# Minibinder variants against an archaeal MobA-like NTP transferase domain-containing protein

A lone arginine marks one end of the binding site on the target, a MobA-like NTP transferase domain-containing protein from Archaea. The rest of the site is a mostly uncharged surface, built largely from helices and loops. All structures and binding effects described here are computed, and none is measured in the laboratory.

Target sequence: MPNMVQAVVLAGGASRRLGQPKALLPMLGGTTLSVIVERMVKFGIETVVVIHPDLAEATDGLPCPVVINPRPDDGRTGSLHLGLTHLTSPSTDVLVCPVDRPGWDKAVLERLLAAPGEAVVPVHDGRAGHPLLVRGQALSRLAALDADAPLREALVKRTKVEVDAPFLHVNLDRPDDLAAIPALAAWLGRGENP

Starting minibinder, 92 residues: GMSRRARRRFDEALFRLRLAYYQLRLVVRNHAPKFDGKAQRELARLGELTAAERIDEGAALVREIYEHFKRLHPDEPEIDAEFQRIFKKLAA

This is the structural model for those sequences.
Amino acid sequence: MPNMVQAVVLAGGASRRLGQPKALLPMLGGTTLSVIVERMVKFGIETVVVIHPDLAEATDGLPCPVVINPRPDDGRTGSLHLGLTHLTSPSTDVLVCPVDRPGWDKAVLERLLAAPGEAVVPVHDGRAGHPLLVRGQALSRLAALDADAPLREALVKRTKVEVDAPFLHVNLDRPDDLAAIPALAAWLGRGENP
Amino acid sequence: GMSRRARRRFDEALFRLRLAYYQLRLVVRNHAPKFDGKAQRELARLGELTAAERIDEGAALVREIYEHFKRLHPDEPEIDAEFQRIFKKLAA
Repeated sequence: MPNMVQAVVLAGGASRRLGQPKALLPMLGGTTLSVIVERMVKFGIETVVVIHPDLAEATDGLPCPVVINPRPDDGRTGSLHLGLTHLTSPSTDVLVCPVDRPGWDKAVLERLLAAPGEAVVPVHDGRAGHPLLVRGQALSRLAALDADAPLREALVKRTKVEVDAPFLHVNLDRPDDLAAIPALAAWLGRGENP
Repeated sequence: GMSRRARRRFDEALFRLRLAYYQLRLVVRNHAPKFDGKAQRELARLGELTAAERIDEGAALVREIYEHFKRLHPDEPEIDAEFQRIFKKLAA
């Protein structure tokens, strides 16, 4: 039987602009990547990680399949395609999860999955974020894009869902973004301490 | 053994077939009333060929699935366009 929801985690950046790759930034006793993956798997979501070849050893011990992208410079669409080909069956719903936008929790995912429409994004304070949920024709259009085309070209109509996620728009890309990490990590770990 | 260049060409062709198979599963799912039992069996056979890495046979079967669909549904420009995108990627 096909899965109801699956996830592709995009961890393709090896840039050390932040002192180390985005996927390897320390978070909650692990890394940005391990936190995202372990939470997806804990939520029961079949997950595939697509990773830059230079970071492959950092994926040891992850509780999901890892696909090494042999052409990381082709862009996020090409990375997504690799992830899609490693999902066990086409599902009704696929979450596209960039590793540099970890500011979401189970409640965000539940709101996305409950929403109608072929492309669903979370919104906080008027700003759209991630993960992106795609299904139906939007998923078909994403799979059909050229590898170097921006993902947004497949998103004809997005359903926007308001969520209570104060770090939704955090994008771990530049050194100034690192200032948000302590508060973001505390938020992600809330309710998990004894 | 296979050279590094030949292995890369094989891997790229296999990836294109895997993506075509994924796309075709979506087309069939999204347009289920247009795909009969023969089409479903051919799609399952494509899965077997893809898993066995039988690239040329897989690519040929994608075309056979389209030809069967086209004979039954000759006026479906939106589905035709989806197949053309699949063929374009297979040929790349």

The binder meets the target through helices 1 and 4, with its Glu12 forming a salt bridge to that arginine, target Arg71. Each step mutates the reference, meaning the best binder so far, and is compared with it.

## Step 1: methionine in place of Gln23

Scoring Met23 suggests better predicted binding. On helix 1, glutamine rests against target Ala143, while methionine covers both Ala143 and Ala144. A flexible nonpolar chain probably suits these two methyl groups better than an amide does. Met23 is carried forward.

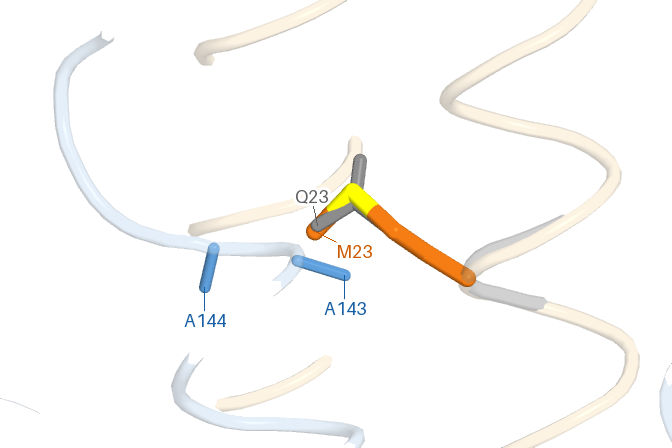
Methionine (new, orange) in place of Gln23 (old, gray), beside target Ala143 and Ala144 (blue). In every panel, a dashed line is a polar contact in that particular model; the discussion ignores those that don't recur across predictions.

## Step 2: tyrosine in place of Leu19, leucine in place of Glu78

With Tyr19 and Leu78, the binder is predicted to fall far short of the reference. Leu19 sits against target His81 and Thr85, whereas Glu78 on helix 4 only grazes target Gln137. The variant cannot be placed reliably on the target, so crowding by the larger tyrosine is only a guess. Neither mutation is kept.

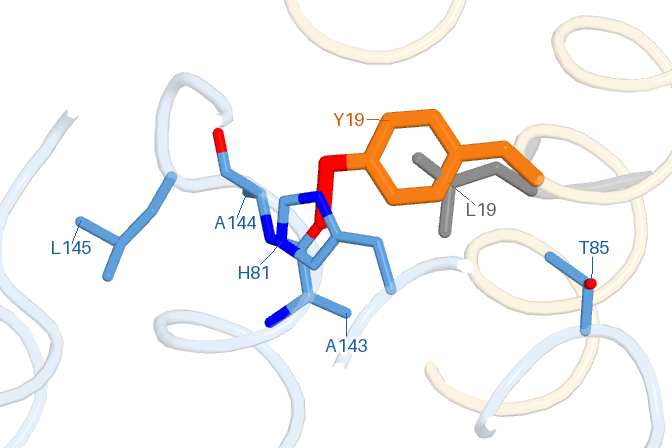
Tyrosine in place of Leu19, near target His81 and Thr85.

## Step 3: isoleucine in place of Leu26, tyrosine in place of Glu82

The Ile26 and Tyr82 variant is judged about equal to the reference in modelled binding. Isoleucine keeps leucine's contacts with target Leu139 and Ser140. Glu82 hardly reaches the target, while tyrosine lies against target Ser140 and Ala144 and hydrogen-bonds to the serine's backbone. The added contacts bring no evident gain, and the reference stands.

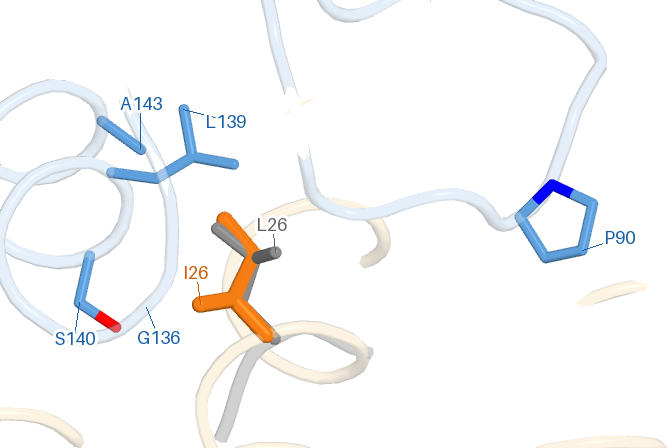
Isoleucine in place of Leu26, near target Leu139 and Ser140.

## Step 4: glutamate in place of Tyr22, aspartate in place of Glu82

If Glu22 and Asp82 are introduced, the predicted verdict for binding is severe impairment. Tyr22 on helix 1 covers target Leu84 and Ala143, but glutamate meets target Thr85 instead, and binder Leu26 loses target Ser140. Position 82 stays peripheral. Taking a ring off a nonpolar patch is the likelier cause, though this pair does not isolate it. Both are dropped.

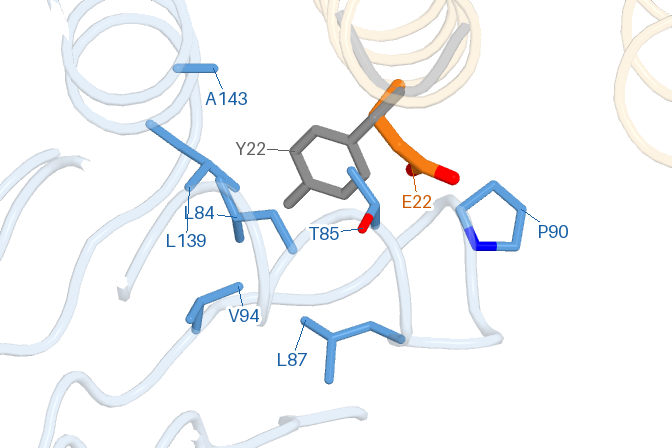
Glutamate in place of Tyr22, near target Leu84, Thr85 and Ala143.

## Step 5: tyrosine in place of Phe15, serine in place of Arg29

The bottom line on Tyr15 and Ser29 is improved predicted binding. The ring at 15 keeps target Leu82 and Thr85 but leaves His81. Arg29 hydrogen-bonds to the backbone of target Pro90 and Ser91, whereas serine only brushes target Thr92, which binder Leu26 now contacts. These changes do not readily explain the gain. Both mutations join the reference.

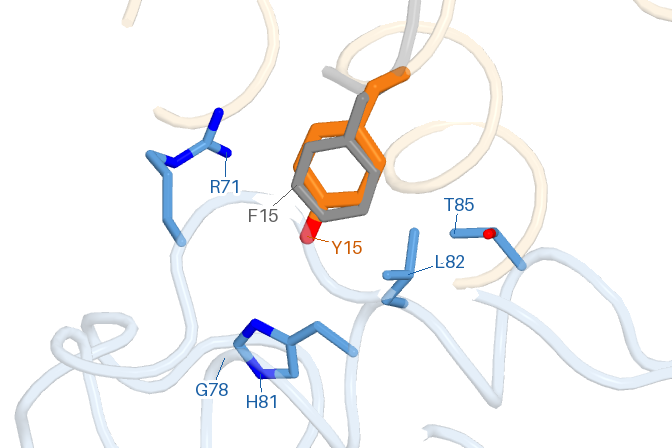
Tyrosine in place of Phe15, near target His81, Leu82 and Thr85.

## Step 6: arginine in place of Met23

Against the target, the Arg23 variant is predicted to perform far worse than the reference. Methionine covers target Ala143 and Ala144, while the arginine variant yields no dependable bound arrangement. The alanines offer a charge no partner, which may be why arginine fares worse than either methionine or neutral glutamine. Met23 stays.

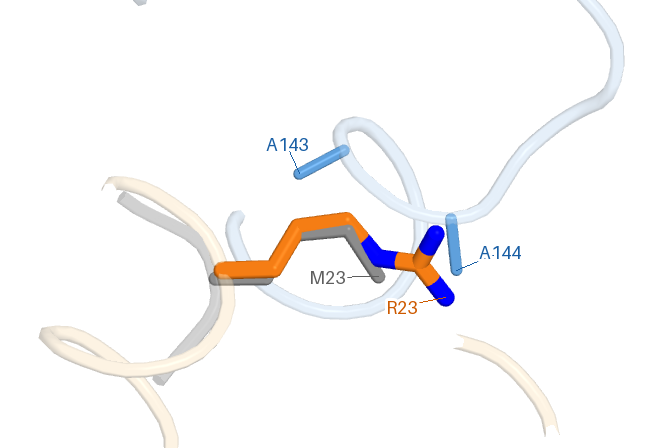
Arginine in place of Met23, beside target Ala143 and Ala144.

## Step 7: glutamate in place of His31, serine in place of Lys89

Scoring Glu31 with Ser89 suggests much poorer predicted binding. His31, in a binder loop, hydrogen-bonds to target Gln137, which glutamate scarcely reaches. Lys89 on helix 4 lies against target Ala144 and bonds to the backbone of target Leu145, while the short serine makes no lasting contact. Either loss could matter, and neither mutation is kept.

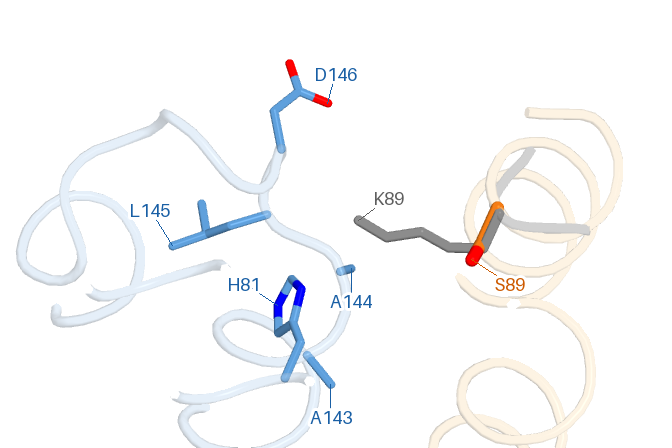
Serine in place of Lys89, near target Ala144 and Leu145.

## Step 8: methionine in place of Tyr15, phenylalanine in place of Tyr22

With Met15 and Phe22, the modelled binder appears to underperform the reference. Methionine holds target Leu82 but loses Thr85, while phenylalanine adds target Leu139 and Ala143 to Leu84. Helix 4 gains two hydrogen bonds, but binder Asn30 loses its bonds to target Gly136 and Ser140, and binder Arg8 nears the like-charged target Arg71. The cost cannot be assigned to one mutation, and both are dropped.

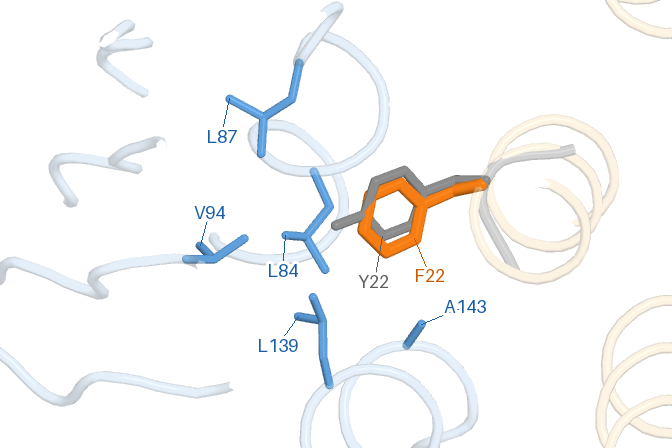
Phenylalanine in place of Tyr22, near target Leu84, Leu139 and Ala143.

## Step 9: glutamate in place of Tyr22

The Glu22 variant, now scored alone, is judged worse than the reference in predicted binding. Tyrosine's contact with target Leu84 gives way to a glancing approach to Leu84 and Thr85. Binder Arg25 gains a hydrogen bond to the backbone of target Pro90, apparently too little to offset a carboxylate facing nonpolar surface. Tyr22 stays.

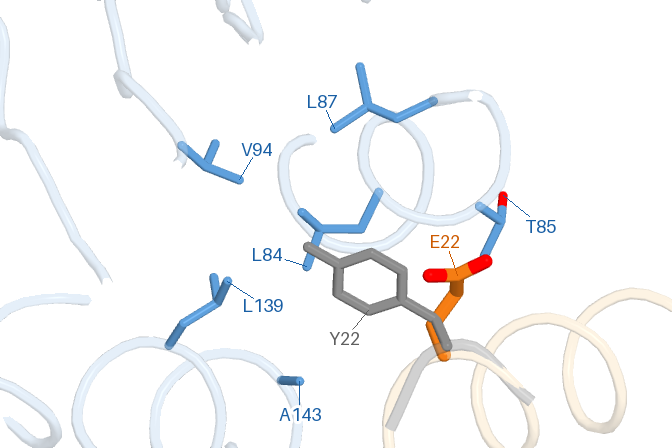
Glutamate in place of Tyr22, near target Leu84 and Thr85.

## Step 10: glutamate in place of Leu26, asparagine in place of Arg85

If Glu26 and Asn85 are introduced, binding is expected to suffer greatly. Leu26 on helix 1 touches target Thr92, Leu139 and Ser140, and glutamate retains only Leu139. Asparagine preserves arginine's contact with target Ala144. Burying a charge against leucine is a plausible cause, although both positions change. The reference stands.

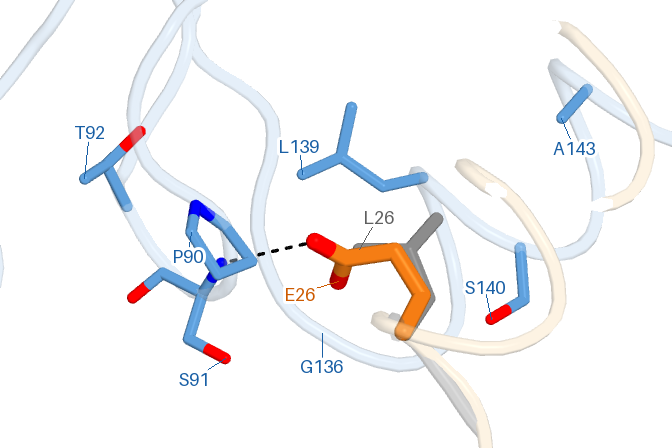
Glutamate in place of Leu26, near target Thr92, Leu139 and Ser140.

## Step 11: serine in place of Arg25, alanine in place of Arg85

The bottom line on Ser25 and Ala85 is better computed binding. Arg25 skims target residues 87 to 89, whereas serine settles against target Pro90. Binder Tyr22 also reaches that proline, and binder Leu26 trades target Thr92 for Ser91. Alanine loosens the contact with target Ala144. A smaller residue at 25 may let helix 1 fit this loop more closely, though neither mutation is tested alone. Both are carried forward.

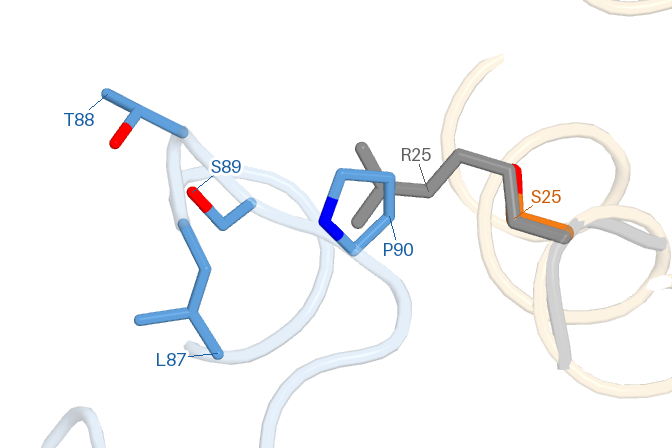
Serine in place of Arg25, beside target Leu87 through Pro90.

## Step 12: leucine in place of Val27

The Leu27 variant is predicted to perform on par with the reference. Valine has no consistent target contact, and leucine only just reaches target Ser140, so this helix 1 position seems peripheral. Val27 stays.

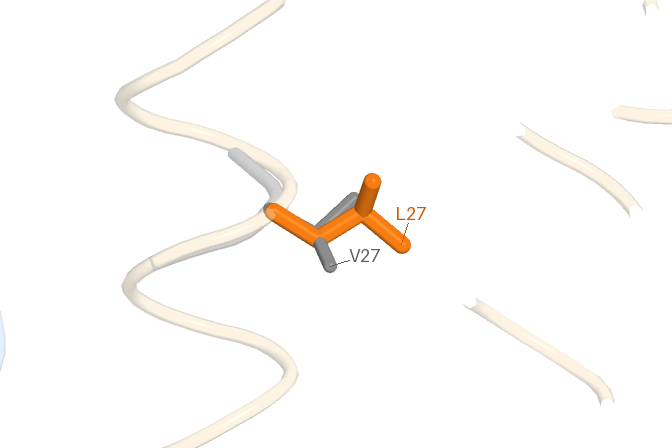
Leucine in place of Val27, with no target residue close enough to draw.

## Step 13: phenylalanine in place of Tyr15

Scoring Phe15 suggests essentially unchanged predicted binding. Both rings lie across target His81, Leu82 and Thr85, so the hydroxyl appears dispensable. This hints that Ser29 drives the gain in step 5, although the surrounding sequence now differs. Tyr15 stays.

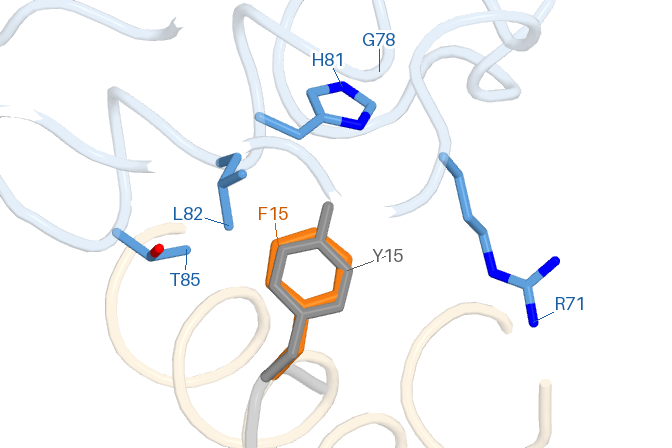
Phenylalanine in place of Tyr15, near target His81, Leu82 and Thr85.

## Step 14: proline in place of Arg18, serine in place of Leu19

With Pro18 and Ser19, the binder is predicted to trail the reference by a wide margin. Proline keeps arginine's contact with target Thr85, but serine gives up leucine's hold on target His81 and nearly loses Thr85. Binder Tyr15 loses both residues too, and binder Arg8 approaches target Arg71. Proline may distort helix 1, and serine may leave a gap. Both are dropped.

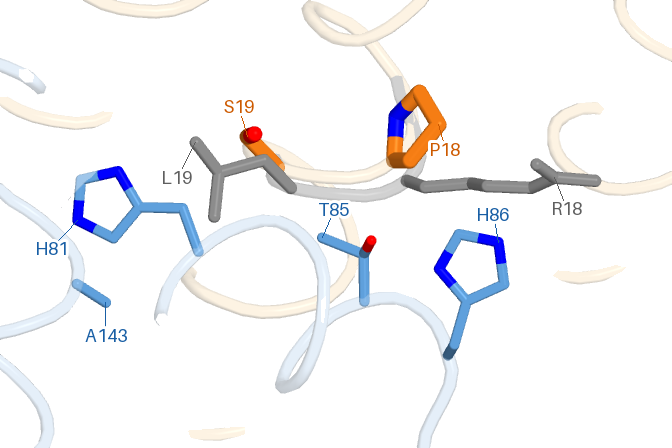
Proline in place of Arg18 and serine in place of Leu19, near target His81 and Thr85.

## Step 15: leucine in place of Tyr15, methionine in place of Lys89

The Leu15 and Met89 variant is judged far worse than the reference in modelled binding. Leucine keeps target Leu82 but misses His81 and Thr85. Methionine loses lysine's contact with target Ala144 and its hydrogen bond to target Leu145, and the salt bridge from binder Lys88 to target Asp146 also goes. Both helices seem to lose grip, and neither mutation is kept.

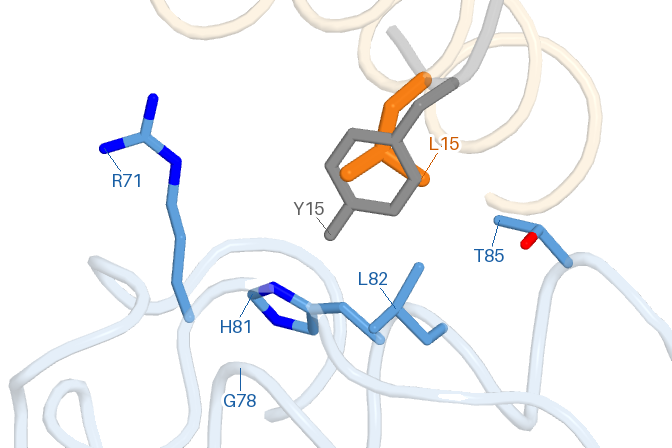
Leucine in place of Tyr15, near target His81, Leu82 and Thr85.

## Step 16: phenylalanine in place of Tyr22, tyrosine in place of His31

If Phe22 and Tyr31 are introduced, the predicted verdict is little change in binding. Phenylalanine keeps target Leu84 and Pro90 and adds Leu139, while binder Leu26 loses target Ser91. Tyr31 preserves the hydrogen bond to target Gln137 and also leans against it. Each replacement seems to do its predecessor's job, and the reference stands.

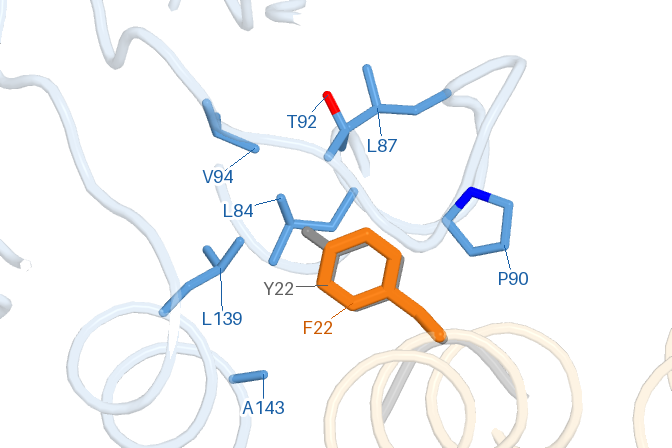
Phenylalanine in place of Tyr22, near target Leu84, Pro90 and Leu139.

## Step 17: histidine in place of Leu26

The bottom line on His26 is much poorer predicted binding. Histidine retains leucine's contacts with target Ser91 and Leu139 and even hydrogen-bonds to the backbone of target Pro90, so the contacts do not explain the loss. Given the isoleucine and glutamate variants, this spot probably prefers an aliphatic chain to a polar one. Leu26 stays.

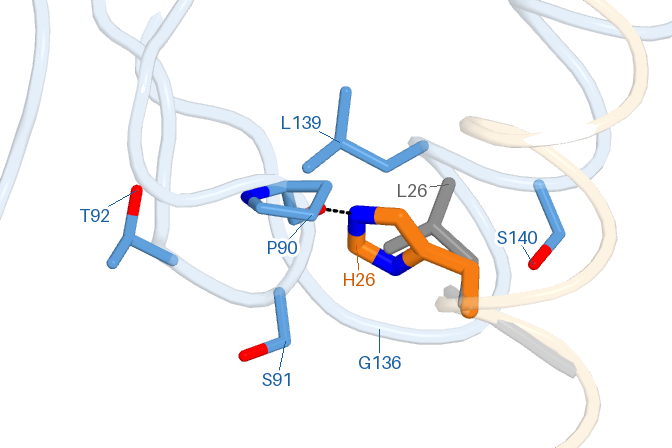
Histidine in place of Leu26, near target Pro90, Ser91 and Leu139.

## Step 18: phenylalanine in place of both Tyr15 and Tyr22

The Phe15 and Phe22 variant is predicted to perform about as well as the reference. Both rings keep their partners, Phe22 adds target Leu139, and binder Leu26 exchanges target Ser91 for Ser140. The rings seem to matter more than their hydroxyls. The reference is unchanged.

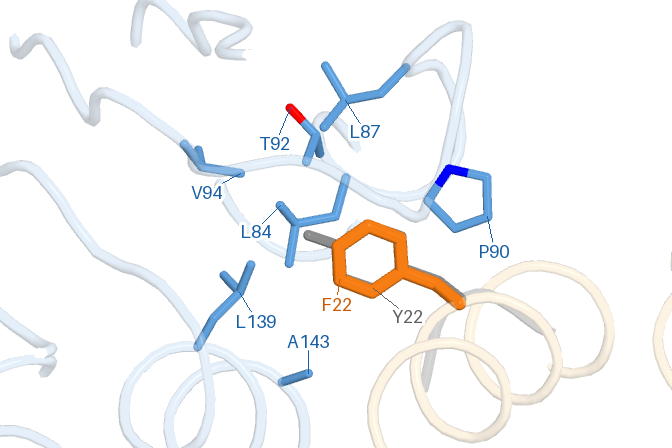
Phenylalanine in place of Tyr22, near target Leu84, Pro90 and Leu139.

## The best design and what the target favors

The best design is the step 11 variant, with Tyr15, Met23, Ser25, Ser29 and Ala85. Its predicted binding is far better than that of the start, and its interface is modelled with confidence.

Final sequence: GMSRRARRRFDEALYRLRLAYYMLSLVVSNHAPKFDGKAQRELARLGELTAAERIDEGAALVREIYEHFKRLHPDEPEIDAEFQAIFKKLAA

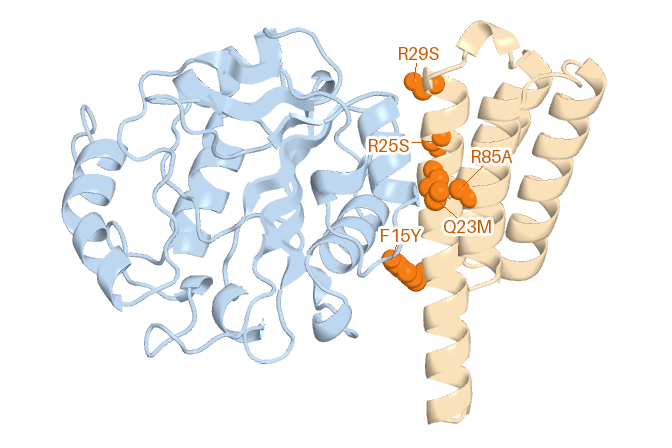
The final complex, with the target pale blue, the binder pale orange and side chains that differ from the start as orange spheres.

The predictions favor a largely nonpolar face on binder helix 1. It carries tyrosine or phenylalanine at 15, over target His81, Leu82 and Thr85, and again at 22, over target Leu84 and Pro90. Leucine at 19, methionine at 23 against the target's alanine pair, and leucine or isoleucine at 26 against target Leu139 complete that face. Small residues at 25, 29 and 85 are favored over arginine, on the evidence of paired mutations only.

Around this core, the favored designs keep polar links from binder to target: Glu12 to Arg71, Asn30 to Gly136 and Ser140, histidine or tyrosine at 31 to Gln137, and Lys89 to the Leu145 backbone. The best also pairs binder Lys88 with target Asp146. The predictions argue against glutamate at 22, arginine at 23 and polar residues at 26. Less directly, they disfavor proline at 18, tyrosine or serine at 19, and losing the ring at 15 or the lysine at 89.